Scientist: How does a nanobody hold a surface where a few greasy side chains lie among acids and lysines? That is the problem at this largely helical site on a PadR family transcriptional regulator from Bacillaceae.

The target sequence is: MDRELLKGSIEILLLSLLVEGDCYGYEMTKKLRILSEDAYHMNEGTLYPALKRLENKECVTSYWSQQPDGTRRKYYSITETGHKLLSEKLKNWKQINELIDRTLGGLA

The starting nanobody is: QLQLVESGGGLVQAGGSMRLSCAASGTGEIIYYGWHRQAPGKQRELVAKIIIDYPLYDDSVKGRFTISRDNTKNTVYLQMNSLKVEDTAVYYCAARLNLPGSRIYWGQGTQVTVSS

Structure prediction before any mutation:
């Protein structure tokens, strides 16, 4: 997976993981590894700064939850602002992909 | 708490059209809806979802189905065109409240039967 192409999409990827349910950090990196068929391994040095940026934009919130085994995990939840940002970014990605297709001659 | 009630299912001939509705009642903001289906002997699978106003579709229904929502009625719709026999299933509405720790709420399901 080309890391330079992914830099602009990190926020989209994290928000999209949170749409159907809250996640903790390791769960997010695990899901990305699975969904990319092991091609993308986001490390903690990428993950947590990105989550902090999203939190500063009020696109996610975080909370602690105690697990049945007695451990505590920090969960992230997408906000209404986060859903709006995700929706807008998805629309932009669609527009860019359509422009590229037209530039290449409208391949079907 | 959130309650979801699907309606609009029934029997339709292959090639026909049908519109499903799902009315949400309760308190809280809903900013995510999904439609899922479960055919006999199969697991429940996603059909379509809508994030705010951005729709996403499973490849099997893309171009034939349209998801939409009416925020003033807290209702999500699934317009199903060019129906095939393999679209036969119980269709379930799903929604999530925009609250930390919230889970997916499910409707009771509505049967869609496509006859050849």
């Amino acid at each position: 997976m080309d890391r330079e192409l992914l830099k602009g999409s990190i926020e989209i990827l994290l928000l999209s993981l949170l749409v159907e349910g809250d996640c903790y950090g390791y769960e997010m990196t695990k899901k990305l590894r699975i969904l990319s068929e092991d091609a993308y391994h986001m490390n903690e040095g990428t993950l947590y700064p990105a989550l902090k940026r999203l939190e500063n934009k009020e696109c996610v919130t975080s909370y602690w939850s105690q697990q049945p085994d007695g451990t505590r995990r920090k969960y992230y939840s997408i906000t209404e602002t986060g859903h709006k940002l995700l929706s807008e970014k998805l629309k932009n990605w669609k527009q860019i992909n359509e422009l590229i297709d037209r530039t290449l001659g409208g391949l079907a | 708490q959130l309650q979801l009630v699907e309606s609009g299912g029934g029997l339709v001939q292959a090639g026909g059209s049908m519109r499903l509705s799902c009315a949400a009642s309760g308190t809280g903001e809903i900013i995510y809806y999904g439609w899922h289906r479960q055919a006999p002997g199969k697991q429940r699978e996603l059909v379509a979802k809508i994030i705010i106003d951005y729709p996403l579709y499973d490849d099997s229904v893309k171009g034939r189905f349209t998801i939409s929502r009416d925020n003033t009625k807290n209702t999500v719709y699934l317009q199903m065109n060019s129906l095939k026999v393999e679209d036969t299933a119980v269709y379930y509405c799903a929604a999530r409240l925009n609250l930390p720790g919230s889970r997916i709420y499910w409707g009771q399901g509505t049967q869609v039967t496509v006859s050849s």

Colleague: It has to cover nonpolar atoms while accommodating charges of both signs. All structures and binding changes here are computed, not measured. Numbering runs sequentially along each chain, without an antibody scheme, and every mutation lies in the nanobody's binding loops, the CDRs.

Scientist: What does I31S+I52W, in CDR1 and CDR2, do?

Colleague: It is computed to be unfavorable. In the start, binder I31 rests against target E80 and H83, and I52 against target H83, K84 and S87. The variant has no reliable pose, so contacts cannot explain the loss, and neither mutation can be singled out.

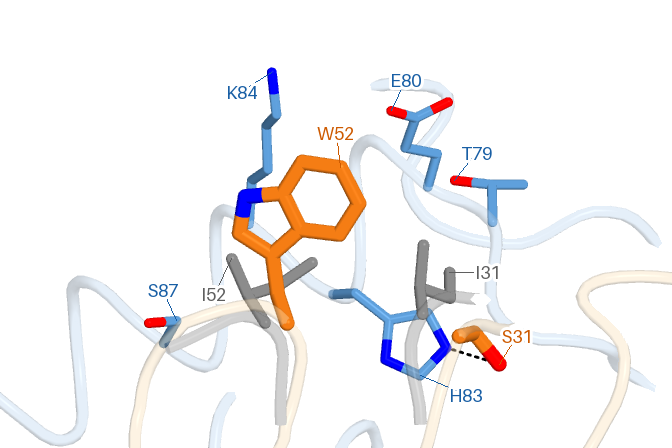
I31S+I52W near target E80, H83, K84 and S87, with old side chains gray, new ones orange and target residues blue. In every panel, a dashed line is a polar contact in that particular model; the text goes by what most predictions agree on, which may be fewer bonds.

Scientist: And Y54Q+L99H, in CDR2 and CDR3?

Colleague: This pair is also computed to be unfavorable against the start. Binder Y54 lies across target S87, L90 and K91, while L99 only grazes target S77. Losing the ring is a plausible cost, though the variant's placement is uncertain.

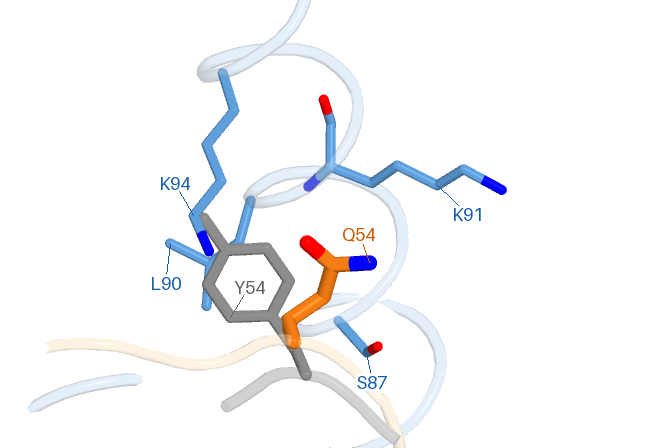
Y54Q beside target S87, L90, K91 and K94.

Scientist: How about I31V+I52L+R96T, one mutation in each loop?

Colleague: The computed effect is unfavorable, so the start stays. Besides reshaping two packing residues, it removes binder R96, which hydrogen-bonds to the backbone of target L18 and V19 and forms a salt bridge with target D22. Threonine has neither that reach nor that charge, but no dependable pose confirms this explanation.

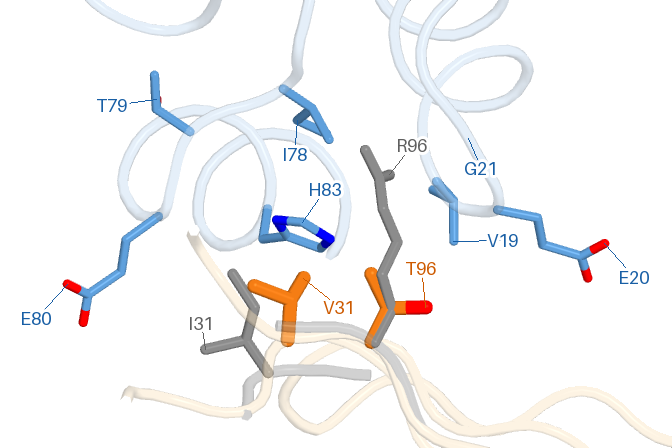
R96T and I31V, laid onto the earlier design's pose, near target V19, E20, G21 and H83.

Scientist: What about E29L+Y32F+L99I, in CDR1 and CDR3?

Colleague: That variant is computed to be favorable and becomes the best design so far. Binder E29 puts a negative charge near target E80, whereas leucine packs against that glutamate. Binder F32 still contacts target V19 and E20, without tyrosine's hydrogen bond, and position 99 stays marginal. Relief of repulsion is a likely reason, although the three changes come together.

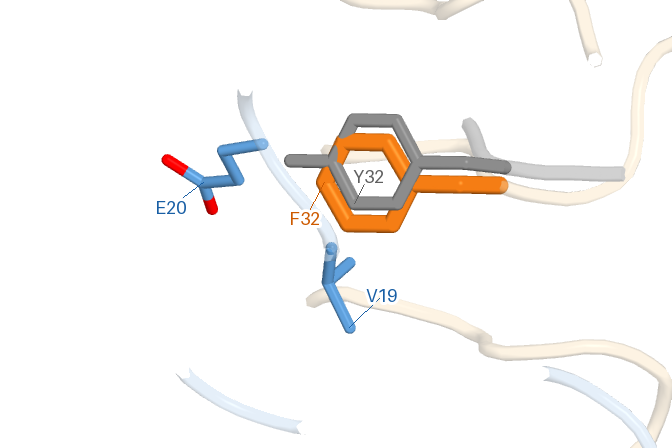
Y32F beside target V19 and E20.

Scientist: From there, what does L29K+I52W give?

Colleague: A favorable computed change, and both mutations are carried forward. Binder K29 keeps the packing on target E80 and adds a salt bridge to it. Tryptophan at 52 still covers target H83 and K84, trading S87 for E80. I52W also appears in an unfavorable pair, so the accompanying residues seem to matter.

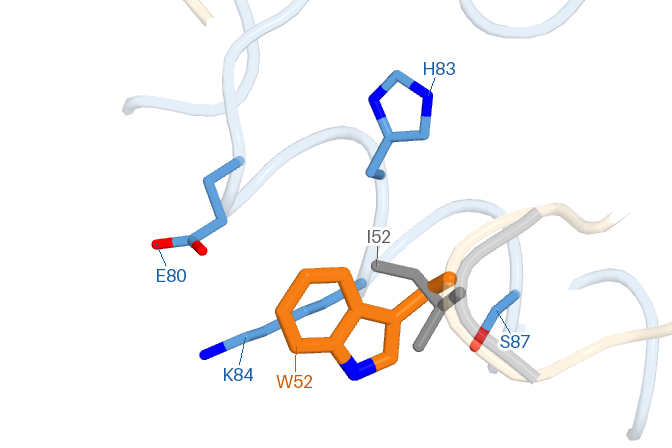
I52W among target E80, H83, K84 and S87.

Scientist: How does D53Y+Y54T, in CDR2, compare with that?

Colleague: It is computed to be unfavorable. Binder D53 hydrogen-bonds to target S87 and pairs with target K91, while tyrosine there merely brushes S87. Threonine at 54 hydrogen-bonds to S87 but gives up target L90, K91 and K94. Binder I51 and W52 also gain contact with S87, yet gathering around one serine apparently cannot replace a salt bridge and broad packing.

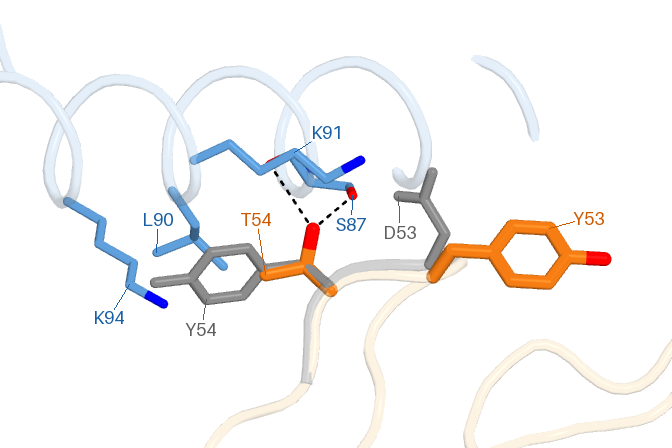
D53Y+Y54T facing target S87, L90, K91 and K94.

Scientist: What happens with P100T+G101D in CDR3?

Colleague: The pair is computed to be strongly unfavorable. Binder P100 sits against target Y63 and S77, and the backbone of G101 hydrogen-bonds to target D22. The variant cannot be placed with confidence. An aspartate might repel D22, and replacing both proline and glycine might reshape the loop.

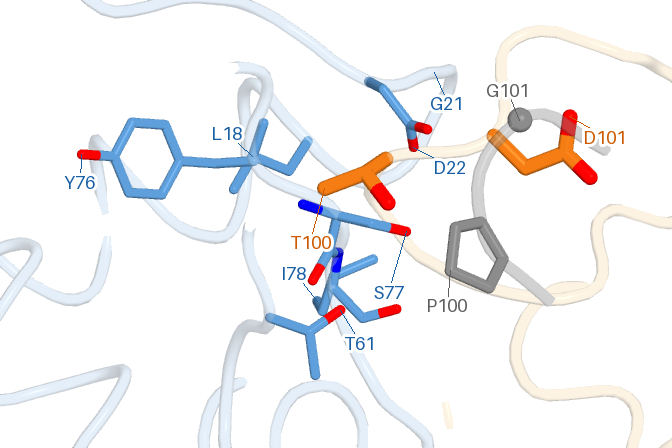
P100T+G101D, laid onto the earlier design's pose, near target D22, T61 and S77.

Scientist: And Y33F+Y54L+N98G, across all three loops?

Colleague: Again the computed result is strongly unfavorable, with no trustworthy pose. Binder Y33 contacts target E20, Y54 spans the target helix from S87 to K94, and N98 skims target I78, T79 and E80. The missing hydroxyl, the missing ring or a looser CDR3 could each contribute.

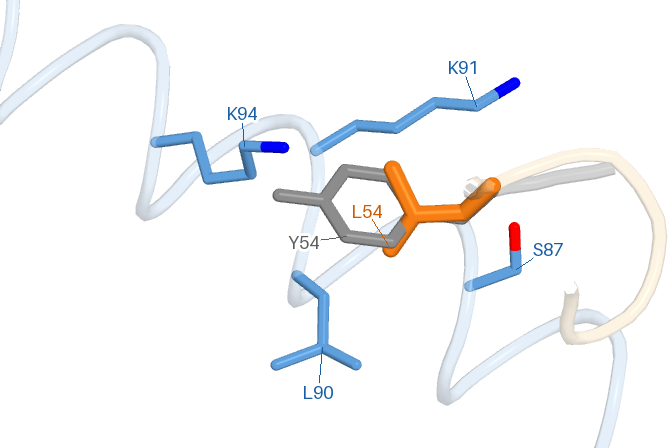
Y54L beside target S87, L90, K91 and K94.

Scientist: What does P100N do alone?

Colleague: It is computed to be unfavorable. Asparagine keeps contact with target Y63 and gains a hydrogen bond to target T61, but loses target S77. Proline's fit and rigidity may be worth more than a hydrogen bond that has to compete with water.

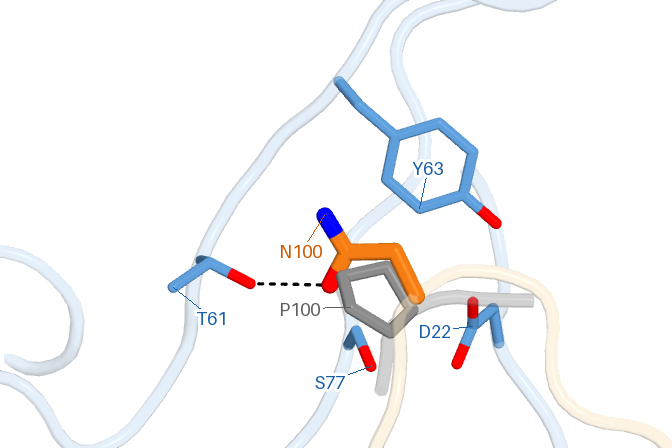
P100N near target T61, Y63 and S77.

Scientist: How does I51Y+W52D, in CDR2, fare?

Colleague: The prediction is strongly unfavorable. Binder I51 touches target L86, and tyrosine extends that to target V19, H83 and L90, hydrogen-bonding to H83. But aspartate at 52 leaves target E80, H83 and K84 for a hydrogen bond to S87. Binder K29 and D53 lose their salt bridges, and D53 its hydrogen bond. Local gains seem to come at the expense of the wider interface.

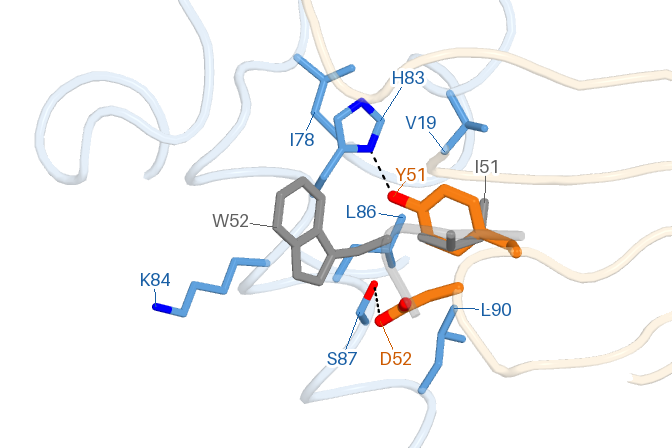
I51Y+W52D among target V19, H83, L86, S87 and L90.

Scientist: What about K29E+Y33R+Y54T?

Colleague: This variant is computed to be strongly unfavorable. It returns an acid to the position that pairs with target E80, replaces the ring beside target E20, and shortens the side chain lying along target L90 and K91. Repulsion and lost packing are plausible, but the new contacts are too uncertain to read.

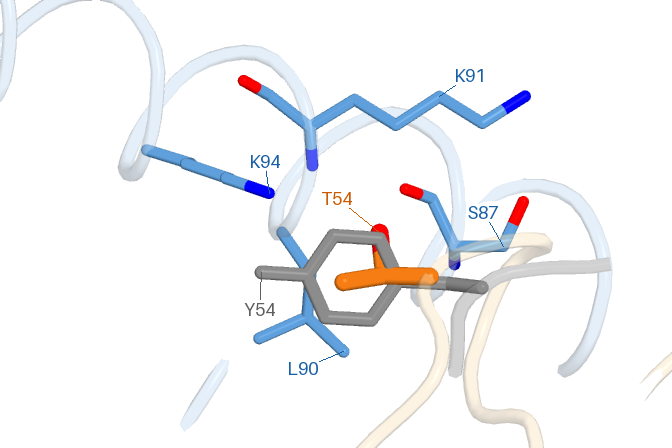
Y54T, laid onto the earlier design's pose, beside target S87, L90, K91 and K94.

Scientist: And K29S by itself?

Colleague: It is computed to be about neutral, so the binder keeps K29. Serine replaces the salt bridge to target E80 with a hydrogen bond. Binder R96 and N98 gain hydrogen bonds to the target backbone at I78 and E80, while P100 loses target S77. A positive charge at 29 therefore seems optional.

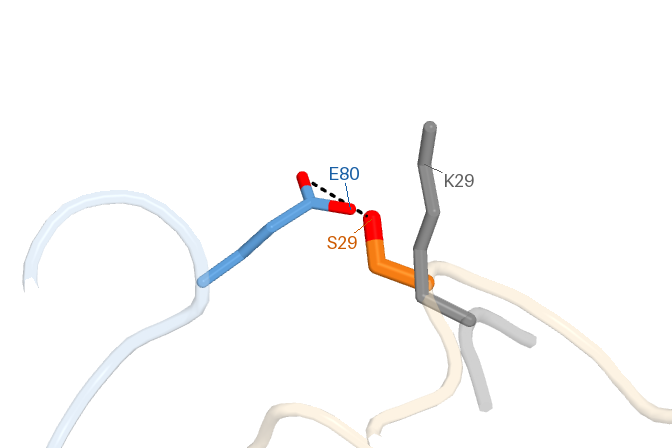
K29S next to target E80.

Scientist: What comes of I31F+G101S?

Colleague: A strongly unfavorable computed change, without a reliable pose. Binder I31 leans on target H83, where phenylalanine may be too bulky. Serine at 101 could also disturb the backbone that reaches target D22, and the pair does not separate these possibilities.

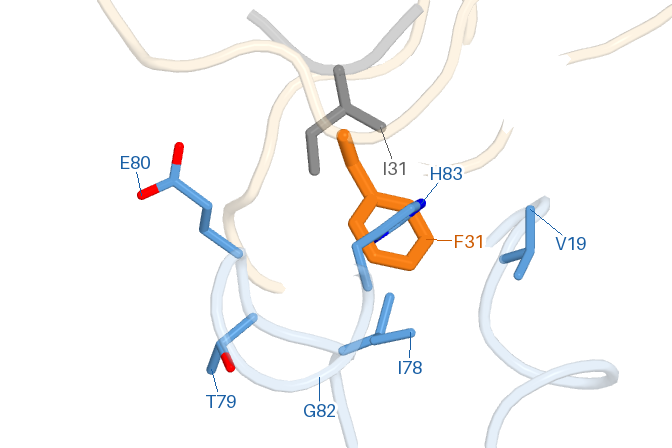
I31F, laid onto the earlier design's pose, near target V19, I78, E80 and H83.

Scientist: How about K29H+I31H+N98L?

Colleague: Together they are computed to be strongly unfavorable. The lysine paired with target E80 goes, a ring replaces the isoleucine against target H83, and a lightly contacting amide turns hydrophobic. Crowding at binder position 31 is again conceivable, but with the placement unresolved, that is a guess.

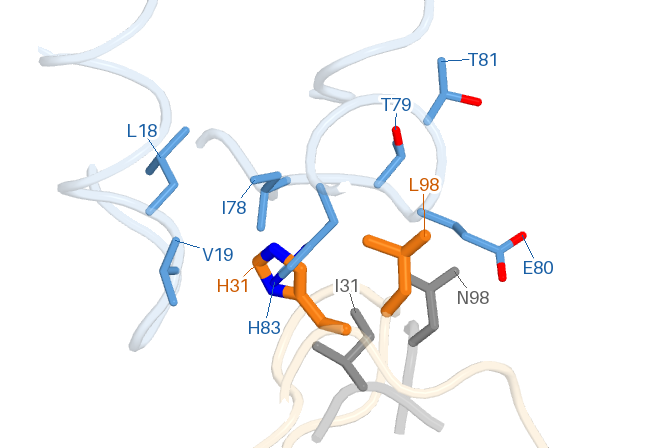
I31H and N98L, laid onto the earlier design's pose, near target I78, T79, E80 and H83.

Scientist: What does D53I do?

Colleague: This single mutation is computed to be strongly unfavorable. Isoleucine can supply neither aspartate's hydrogen bond to target S87 nor its salt bridge to target K91. No convincing pose emerges, but the isolated change suggests that this carboxylate is an important anchor.

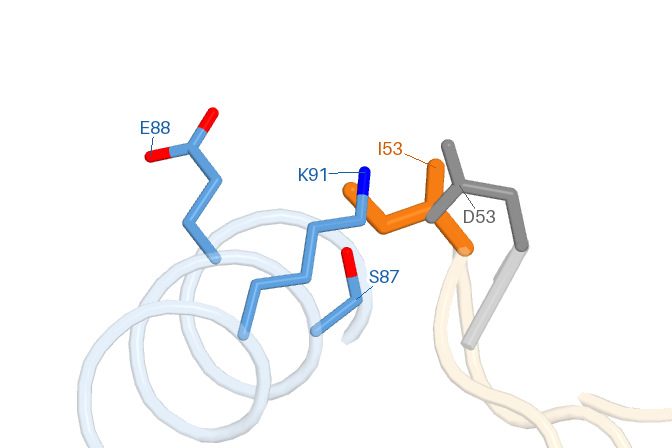
D53I, laid onto the earlier design's pose, near target S87, E88 and K91.

Scientist: And I31S on its own?

Colleague: It is computed to be favorable and joins the best design so far. Serine sits against target H83 just as isoleucine does, so the contacts do not explain the gain. A small polar residue may simply fit more easily. The unfavorable I31S+I52W pair is now present in full, with different residues at binder positions 29, 32 and 99, which shows how much background can matter.

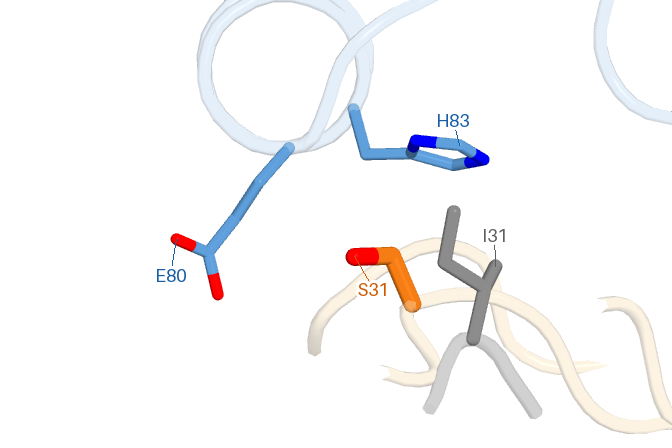
I31S beside target E80 and H83.

Scientist: On that background, what does K29T+Y54A do?

Colleague: The computed effect is strongly unfavorable. Threonine scarcely reaches target E80, and the salt bridge is gone. Alanine still touches target S87, L90 and K91, though it offers much less surface than tyrosine. The earlier tolerance of serine at 29 points toward position 54, without isolating it.

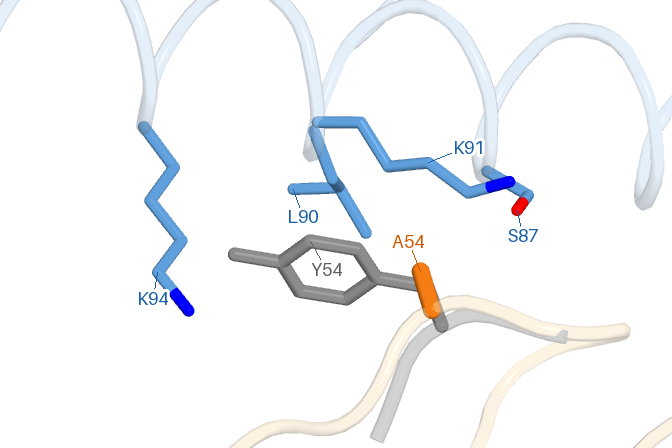
Y54A facing target S87, L90, K91 and K94.

Scientist: What about F32Y, restoring the starting residue?

Colleague: It is computed to make little difference, and the binder keeps F32. Both rings lie against target V19 and E20, and tyrosine adds a hydrogen bond to E20. That bond may only repay the cost of taking its partners out of water.

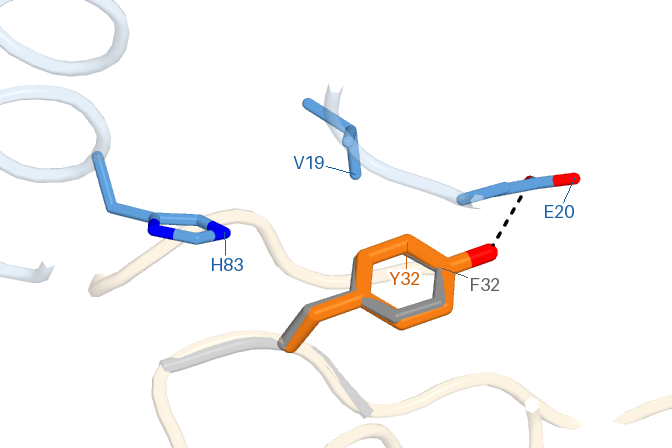
F32Y near target V19, E20 and H83.

Scientist: And G101N?

Colleague: That is computed to be unfavorable, although the backbone hydrogen bond to target D22 survives. Binder K29, S31 and N98 gain contacts with target E80, H83 and T79, while binder I51 and R96 lose their packing on target V19 and G21. Adding a side chain may alter the loop enough to shift how the nanobody sits.

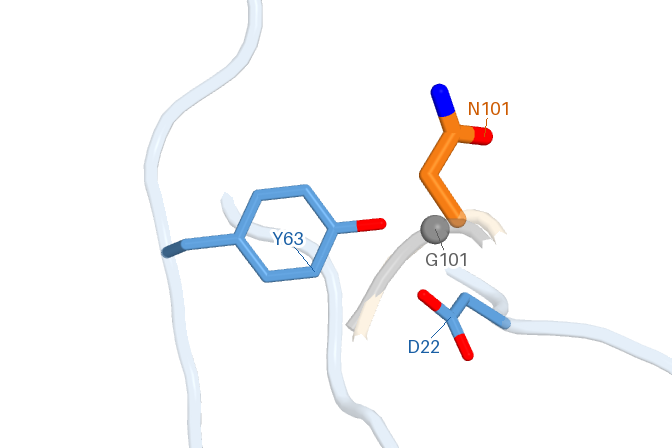
G101N beside target D22 and Y63.

Scientist: Which design is best overall?

Colleague: The one carrying E29K+I31S+Y32F+I52W+L99I. It is computed to be far more favorable than the start, and its interface is predicted with confidence.

Its sequence is: QLQLVESGGGLVQAGGSMRLSCAASGTGKISFYGWHRQAPGKQRELVAKIIWDYPLYDDSVKGRFTISRDNTKNTVYLQMNSLKVEDTAVYYCAARLNIPGSRIYWGQGTQVTVSS

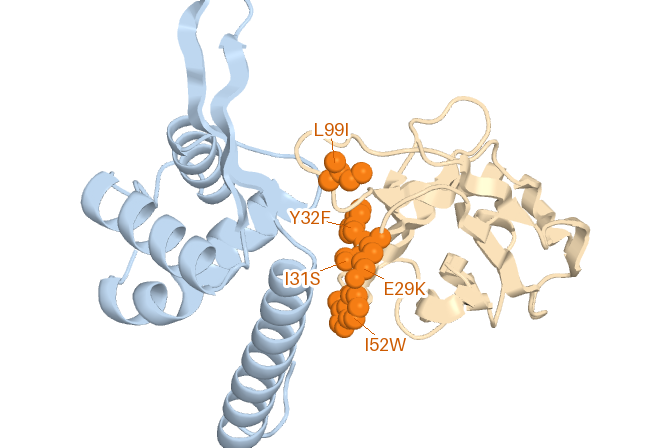
The whole final complex, with the target pale blue, the binder pale orange and side chains that differ from the start as orange spheres.

Scientist: So what does this target want from a binder?

Colleague: The predictions favor matched charges around broad packing. Binder D53 pairs with target K91, binder R96 with target D22, and binder K49 with target E20. The evidence is clearest for D53, since R96 changes only alongside other residues and K49 never does. At binder position 29, facing target E80, lysine and serine do about equally well.

For packing, the favored design has binder W52 over target H83 and K84, binder Y54 along target L90 and K91, and binder I51 against target V19 and L86. Elsewhere in the binder, the predictions favor a small serine at 31, either phenylalanine or tyrosine at 32, proline at 100 and glycine at 101.

They disfavor a hydrophobic replacement for D53 and, judging only from combined mutations, an acid at 29, a ring at 31 or a smaller side chain at 54. They also warn against trading established packing or loop shape for an extra hydrogen bond.